Engineer: The target is a HipA domain-containing protein from Burkholderiaceae: MDYTSMLRLTGFMTRDVREILKAYERCVFNVIFHNRDDHAKNFSFRMNDRGHWRFSPAYGLTFSEGPGGEHQMDICGEGRTPAKADLLKLASQTNIKRVDAIAAIERISAVAADFTKTARRFPIRKATVEQIAKKIDTNRSRMA

The starting design is an 82-residue minibinder: GADDFDLDEQIRAQERRARKNKSARKRFKKAARLLRRVLRRFGSDSFLFLLELDDDTKDVVVGVYDGDDPELRRAVLAELER

Computed backbone of the complex, before any changes:
């Protein structure tokens, strides 16, 4: 399973490019925030009582190295060091406008830049925060 | 194919669990028809689906799994037989 297949499935089920963009943003989040336990099962769909399909809200978003230090779902063949070029290639394969892909990458990268400041508001060990922040900063450096 | 059989088993299991809820049963059948079209479009080995009813929202929820994972396949089938 890879992100290209997941985003194409999203488009087929929802028939709505805005839902595909939500799934793309989930991928960008998982890459930047170092959630490598990104199983296909964390991507689900809901049909409401009117029969309309939507991409489900996020759940299971955690910092994780994943088995073997790779994403469970690769980004256009890259599971270890996905970079901006890989995310832009994903967008081009899944009917996402390049400007929307760049905006998503920039927005989520900016949120991630404040990780340490945000994390200090919670009772998390300093060493744990620093470990996570180092991985996030490394991932963000590949988005430039 | 085997993926079509898996969906039929899930429909039967969810119909048993939702026998007092005709709307839920109708939506499971509608979801299964769409998922069969997905499997024909993308290949029957591309995905494994788990259909559930969210009792709070009454939404039909479709979990998506890697269709090529044989341990997940066995686990889903075992769950449906309980």
């Amino acid at each position: 399973m890879d992100y290209t297949s997941m985003l194409r499935l999203t488009g087929f089920m929802t028939r709505d490019v805005r839902e595909i963009l939500k799934a793309y943003e989930r991928c960008v989040f998982n890459v930047i925030f170092h959630n490598r336990d990104d199983h296909a099962k964390n991507f689900s769909f809901r049909m409401n009582d009117r029969g309309h399909w939507r991409f489900s809200p996020a759940y299971g978003l955690t910092f994780s190295e994943g088995p073997g230090g790779e994403h469970q779902m690769d980004i256009c063949g890259e599971g270890r060091t996905p970079a901006k070029a890989d995310l832009l290639k994903l967008a081009s394969q899944t009917n996402i406008k390049r400007v929307d892909a760049i905006a998503a990458i920039e927005r989520i990268s900016a949120v991630a830049a404040d990780f340490t400041k945000t994390a200090r508001r919670f009772p998390i060990r300093k060493a744990t925060v620093e470990q996570i922040a180092k991985k996030i900063d490394t991932n963000r450096s590949r988005m430039a | 194919g085997a993926d079509d059989f898996d969906l039929d088993e899930q429909i039967r299991a969810q119909e048993r669990r939702a026998r007092k809820n005709k709307s839920a049963r109708k939506r499971f059948k509608k979801a299964a028809r769409l998922l069969r079209r997905v499997l024909r479009r993308f290949g029957s080995d591309s995905f494994l689906f788990l259909l559930e009813l969210d009792d709070d929202t009454k939404d039909v929820v479709v979990g998506v799994y890697d269709g090529d994972d044989p341990e997940l396949r066995r686990a889903v089938l075992a769950e449906l037989e309980r």

How does it sit?

Analyst: Every structure and outcome here is a computed prediction, untested by experiment. The binder's second strand pairs with the target's backbone at K41, F45 and M47, while binder D54 and D59 form salt bridges with target R46. The binder's second helix covers a hydrophobic patch made of target L9, F12, M13, M47 and W53.

Engineer: Binder D66, on the second strand, touches target M1 and hydrogen-bonds to its backbone. What does D66->L do?

Analyst: It is predicted to be very damaging, leaving no reliable placement for the binder. Leucine's side chain cannot make that hydrogen bond, which may anchor the strand's end.

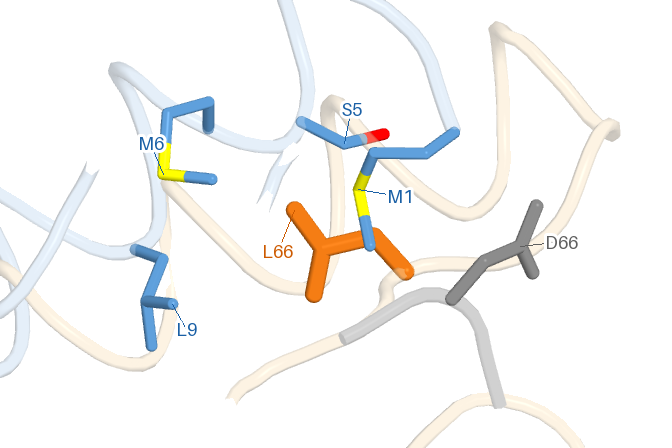
D66->L overlaid on the earlier pose near target M1 and M6, with the old side chain gray, the new orange and target residues blue. The close-ups each come from a single predicted structure, whose polar contacts are dashed; the discussion ignores those that don't recur across predictions.

Engineer: Binder V60 and V64 pair with the backbone of target M47 and K41, and V64 also touches target M6, L9 and F45. What about V60->Y + V64->I?

Analyst: Predicted affinity falls sharply, and the docking becomes uncertain. Larger side chains may crowd the strand pairing, though neither change can be singled out.

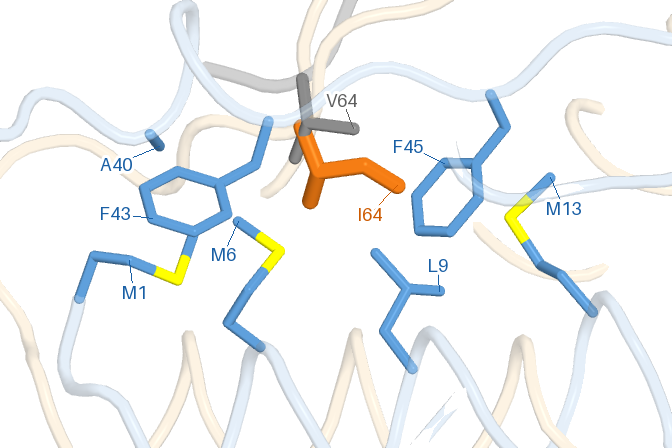
V64->I overlaid on the earlier pose near target M6, L9 and F45.

Engineer: Besides bridging to target R46, binder D59 lies against target M47 and N48. How does D59->E fare?

Analyst: It is predicted to be advantageous and becomes the baseline. E59 keeps those contacts and adds a salt bridge to target R54, probably thanks to its longer reach. Binder A31 gains contact with target M47, while binder R27 leaves target M47 and D49.

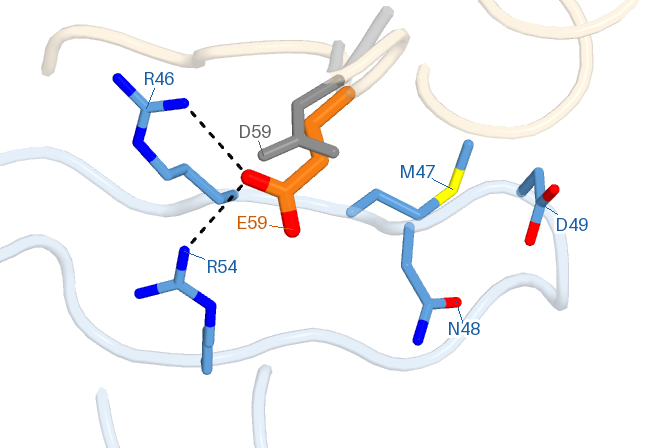
D59->E beside target R46 and R54.

Engineer: Binder E59 now bridges those arginines, and V60 rests on target M47. And E59->F + V60->I?

Analyst: The pair is predicted to destabilize the complex greatly. No dependable arrangement emerges, plausibly because phenylalanine cannot form the salt bridges, though isoleucine may contribute.

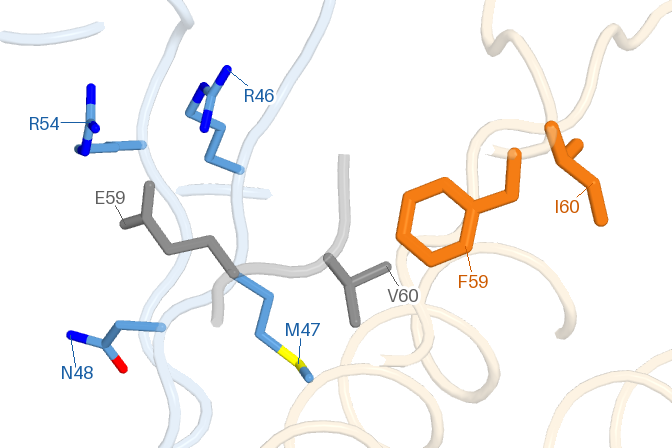
E59->F + V60->I overlaid on the earlier pose near target R46, M47 and R54.

Engineer: What if that glutamate, paired with target R46 and R54, changes by E59->R?

Analyst: Predicted affinity falls steeply, with no clear binding position. A positive charge facing arginines is probably repelled.

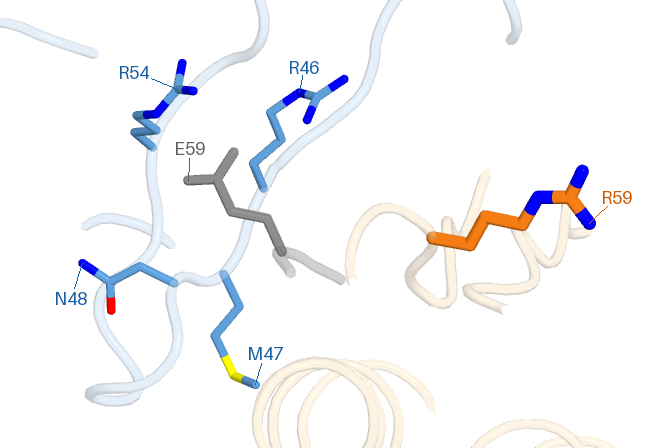
E59->R overlaid on the earlier pose near target R46 and R54.

Engineer: On the binder's second helix, A31 touches target M47 and W53. What follows from A31->D?

Analyst: It is predicted to be severely damaging, and the binder's placement is unresolved. Burying a carboxylate against hydrophobic side chains likely strips away its water without compensation.

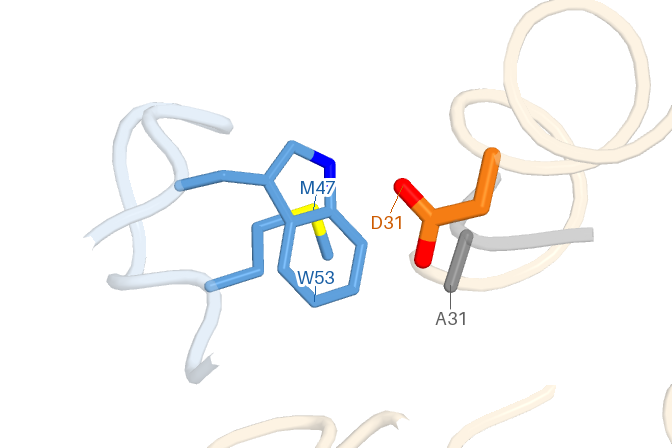
A31->D beside target M47 and W53.

Engineer: How about E59->I, replacing the binder's partner for target R46 and R54?

Analyst: Strong destabilization is predicted, without a trustworthy pose. Isoleucine is neutral, which suggests that losing the acid is costly even without charge repulsion.

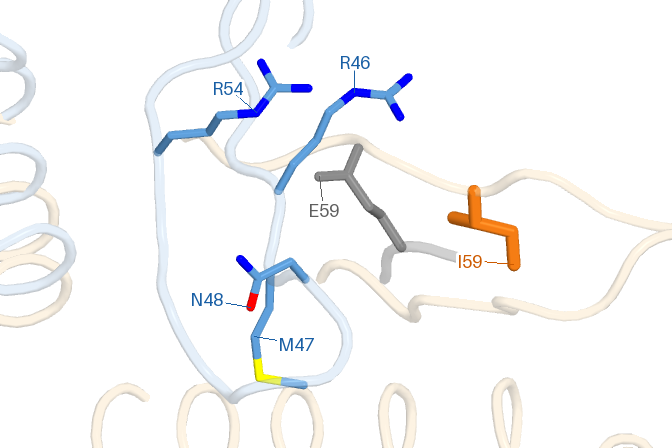
E59->I overlaid on the earlier pose near target R46 and R54.

Engineer: This round is L34->K + R37->A + V38->A + A75->E. Binder L34 touches target M13 and W53, R37 touches target F12, and V38 touches target L9 and F12. A75, on the binder's third helix, has no lasting contact.

Analyst: Predicted affinity rises, and all four changes enter the baseline. K34 lies along target F12, M13 and W53 and hydrogen-bonds to the F12 backbone, despite the nearby positive charge of target R15. Both alanines touch F12, while E75 finds no consistent partner. Binder F42 also gains target L9. Lysine's greasy stem and polar tip may suit the patch's edge, but the gain belongs to the set.

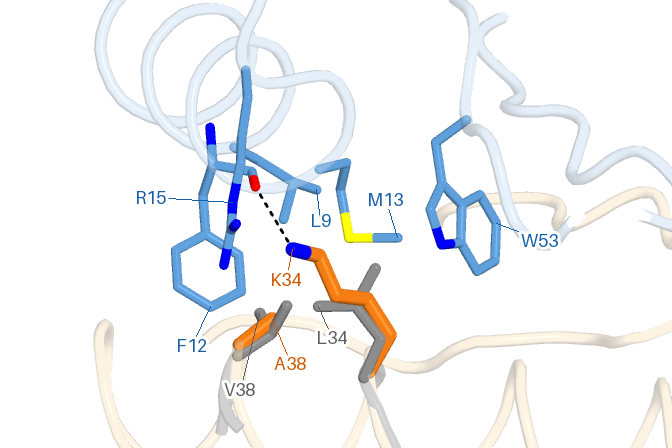
L34->K + V38->A near target L9, F12, M13 and W53.

Engineer: Binder F42 sits against target R8, L9 and F12, and E59 still holds target R46 and R54. What of F42->L + E59->R?

Analyst: This is predicted to be highly damaging, and no convincing complex forms. E59->R already does similar harm alone, so the leucine's effect is unclear.

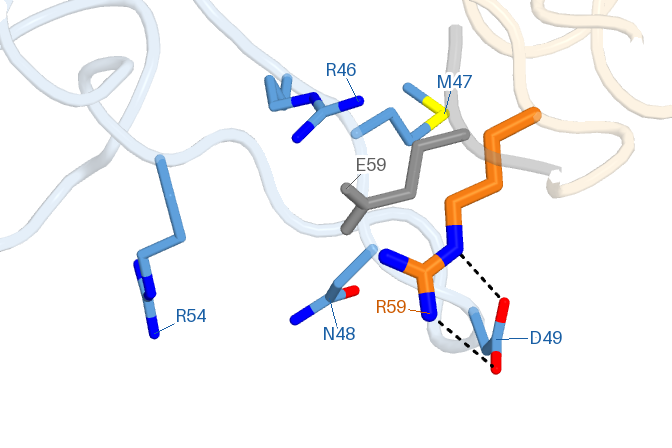
E59->R beside target R46 and R54.

Engineer: Take F42->I + E59->K + V60->E + E75->A. That changes the same two binder residues, plus V60, which pairs with target M47, and the unengaged E75.

Analyst: Predicted affinity falls a long way, and the binder has no settled position. Charge reversal at 59 is a likely contributor, though the others may add to it.

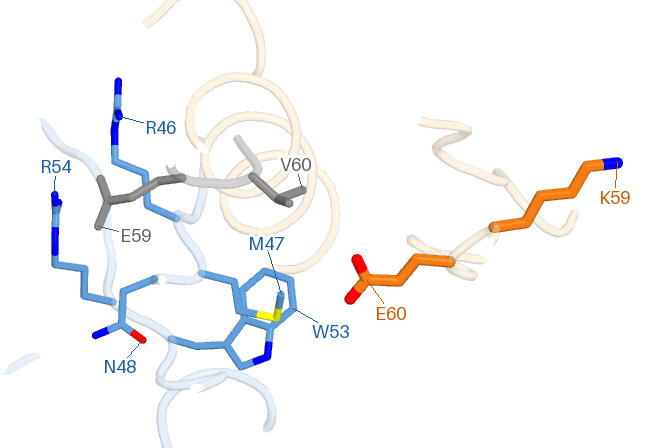
E59->K + V60->E overlaid on the earlier pose near target R46, M47 and R54.

Engineer: And K30->R + R41->V + G63->H + L77->V? Binder K30 touches target M47 and G51, R41 touches target F12, G63 grazes target F43 and S44, and L77 has no regular partner.

Analyst: The set is predicted to be tolerated, with no real gain, so the baseline stays. R30 and V41 keep their predecessors' contacts. Binder R30 adds a hydrogen bond to the backbone of target R50, and binder H63 to target Y59. These may merely replace bonds to water.

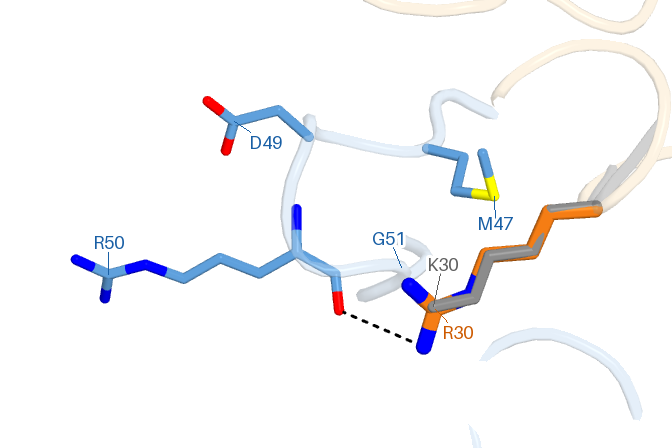
K30->R near target M47, R50 and G51.

Engineer: Consider K34->L + A37->F + E59->D + Y65->F. Binder K34 bonds to target F12's backbone, A37 touches that residue, E59 bridges target R46 and R54, and Y65 leans on target K41.

Analyst: Together they are predicted to destabilize the complex. The phenylalanines keep the existing contacts, but L34 lacks the hydrogen bond and D59 misses target R54. Those losses may explain the decline.

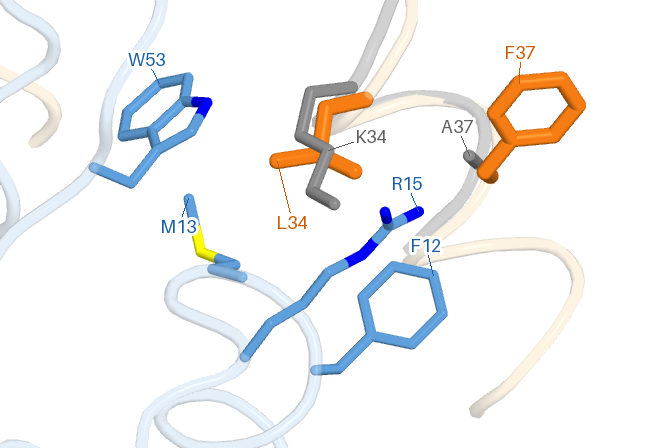
K34->L + A37->F near target F12, M13 and W53.

Engineer: Binder K34 spans target F12, M13 and W53. What does K34->R do alone?

Analyst: Predicted affinity is essentially unchanged, and lysine stays. Arginine covers the same residues and bonds to target M13's backbone instead of F12's, so either long, basic side chain seems to fit.

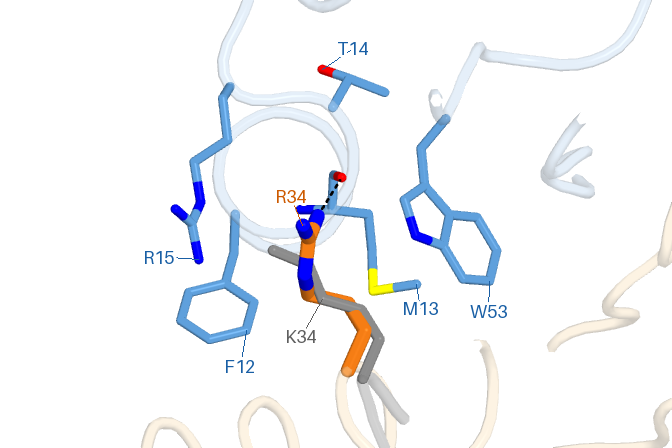
K34->R near target F12, M13 and R15.

Engineer: Binder R27 is back against target M47 and D49 in this baseline, and K30 touches target M47 and G51. How does R27->M + K30->L fare?

Analyst: It is predicted to stabilize the complex, and both changes carry forward. M27 touches target M47, N48 and D49, and L30 touches M47, while binder E59 loses N48. Nonpolar side chains probably enclose the target's methionine better, though their separate effects are unknown.

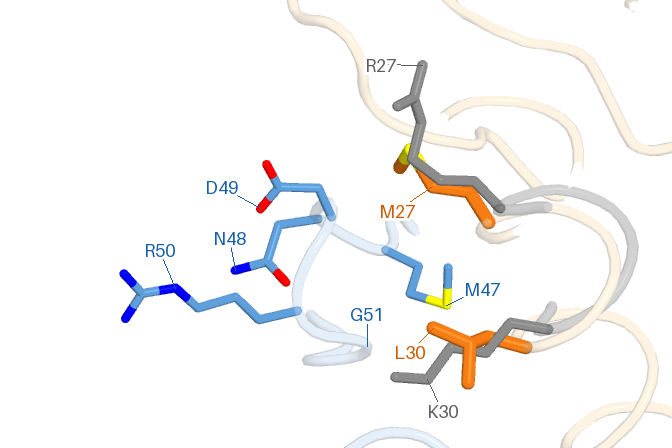
R27->M + K30->L around target M47, N48 and D49.

Engineer: With binder E59 still bridging target R46 and R54, what does E59->L do?

Analyst: Predicted affinity falls. Leucine touches target R46 and N48 but forms no salt bridges, the likely cost, and binder T57 loses its hydrogen bond to R46. The contacts don't explain why the drop is milder than with isoleucine, and the baselines differ.

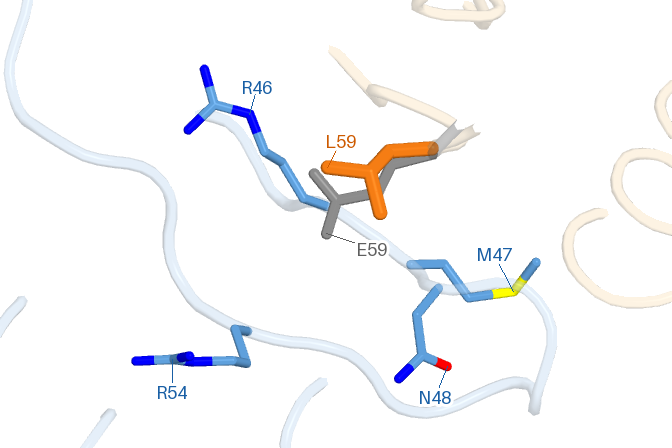
E59->L beside target R46, N48 and R54.

Engineer: What about L30->K + F42->Y + F47->H + E59->T? Binder L30 touches target M47, F42 touches target R8, L9 and F12, and E59 bridges target R46 and R54. F47, on the binder's first strand, covers target M1, S5 and L9.

Analyst: The combination is predicted to be very damaging. K30 and Y42 keep their partners, but H47 retains only target M1, and T59 merely touches target R46. Binder D54 and T57 lose their bonds to R46, and binder L35 leaves target M13. Polar and hydrophobic losses probably both matter.

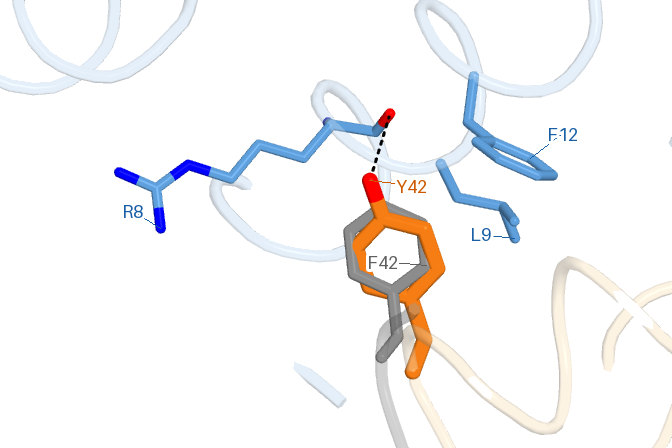
F42->Y near target R8, L9 and F12.

Engineer: Which design is best overall?

Analyst: The one carrying R27->M + K30->L + L34->K + R37->A + V38->A + D59->E + A75->E: GADDFDLDEQIRAQERRARKNKSARKMFKLAARKLRAALRRFGSDSFLFLLELDDDTKEVVVGVYDGDDPELRREVLAELER

It is predicted to be far better than the start, with a confidently modelled interface in which binder E75 now forms a salt bridge with target K41.

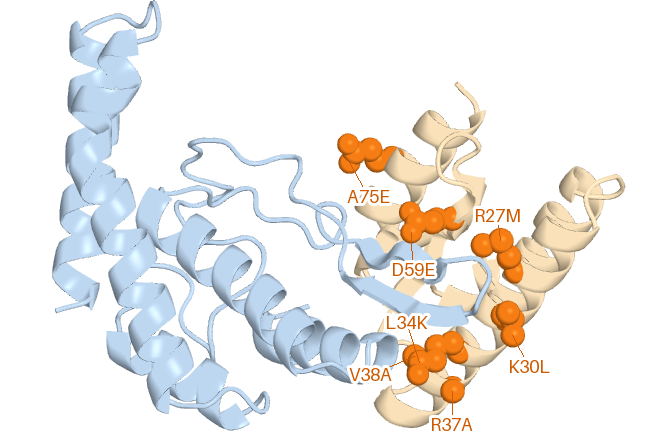
The whole final complex, with the target pale blue, the binder pale orange and side chains that differ from the start as orange spheres.

Engineer: What does this target want from a binder?

Analyst: The predictions favor a binder strand paired to the target through V60, V62 and V64, with D66 holding target M1. The clearest preference is glutamate at binder position 59, reaching target R46 and R54, supported by binder D54 and T57.

On the binder's helix, they favor nonpolar residues at 27 and 30 around target M47, alanine at 31 against target W53, and lysine or arginine at 34. Binder A37, A38, F42 and F47 cover the patch around target L9 and F12. Evidence for those four positions, and for 27 and 30, comes only from combined changes.

They disfavor basic or hydrophobic residues at binder position 59, aspartate at 31, leucine at 66 and, less certainly, bulkier replacements for the valines at 60 and 64.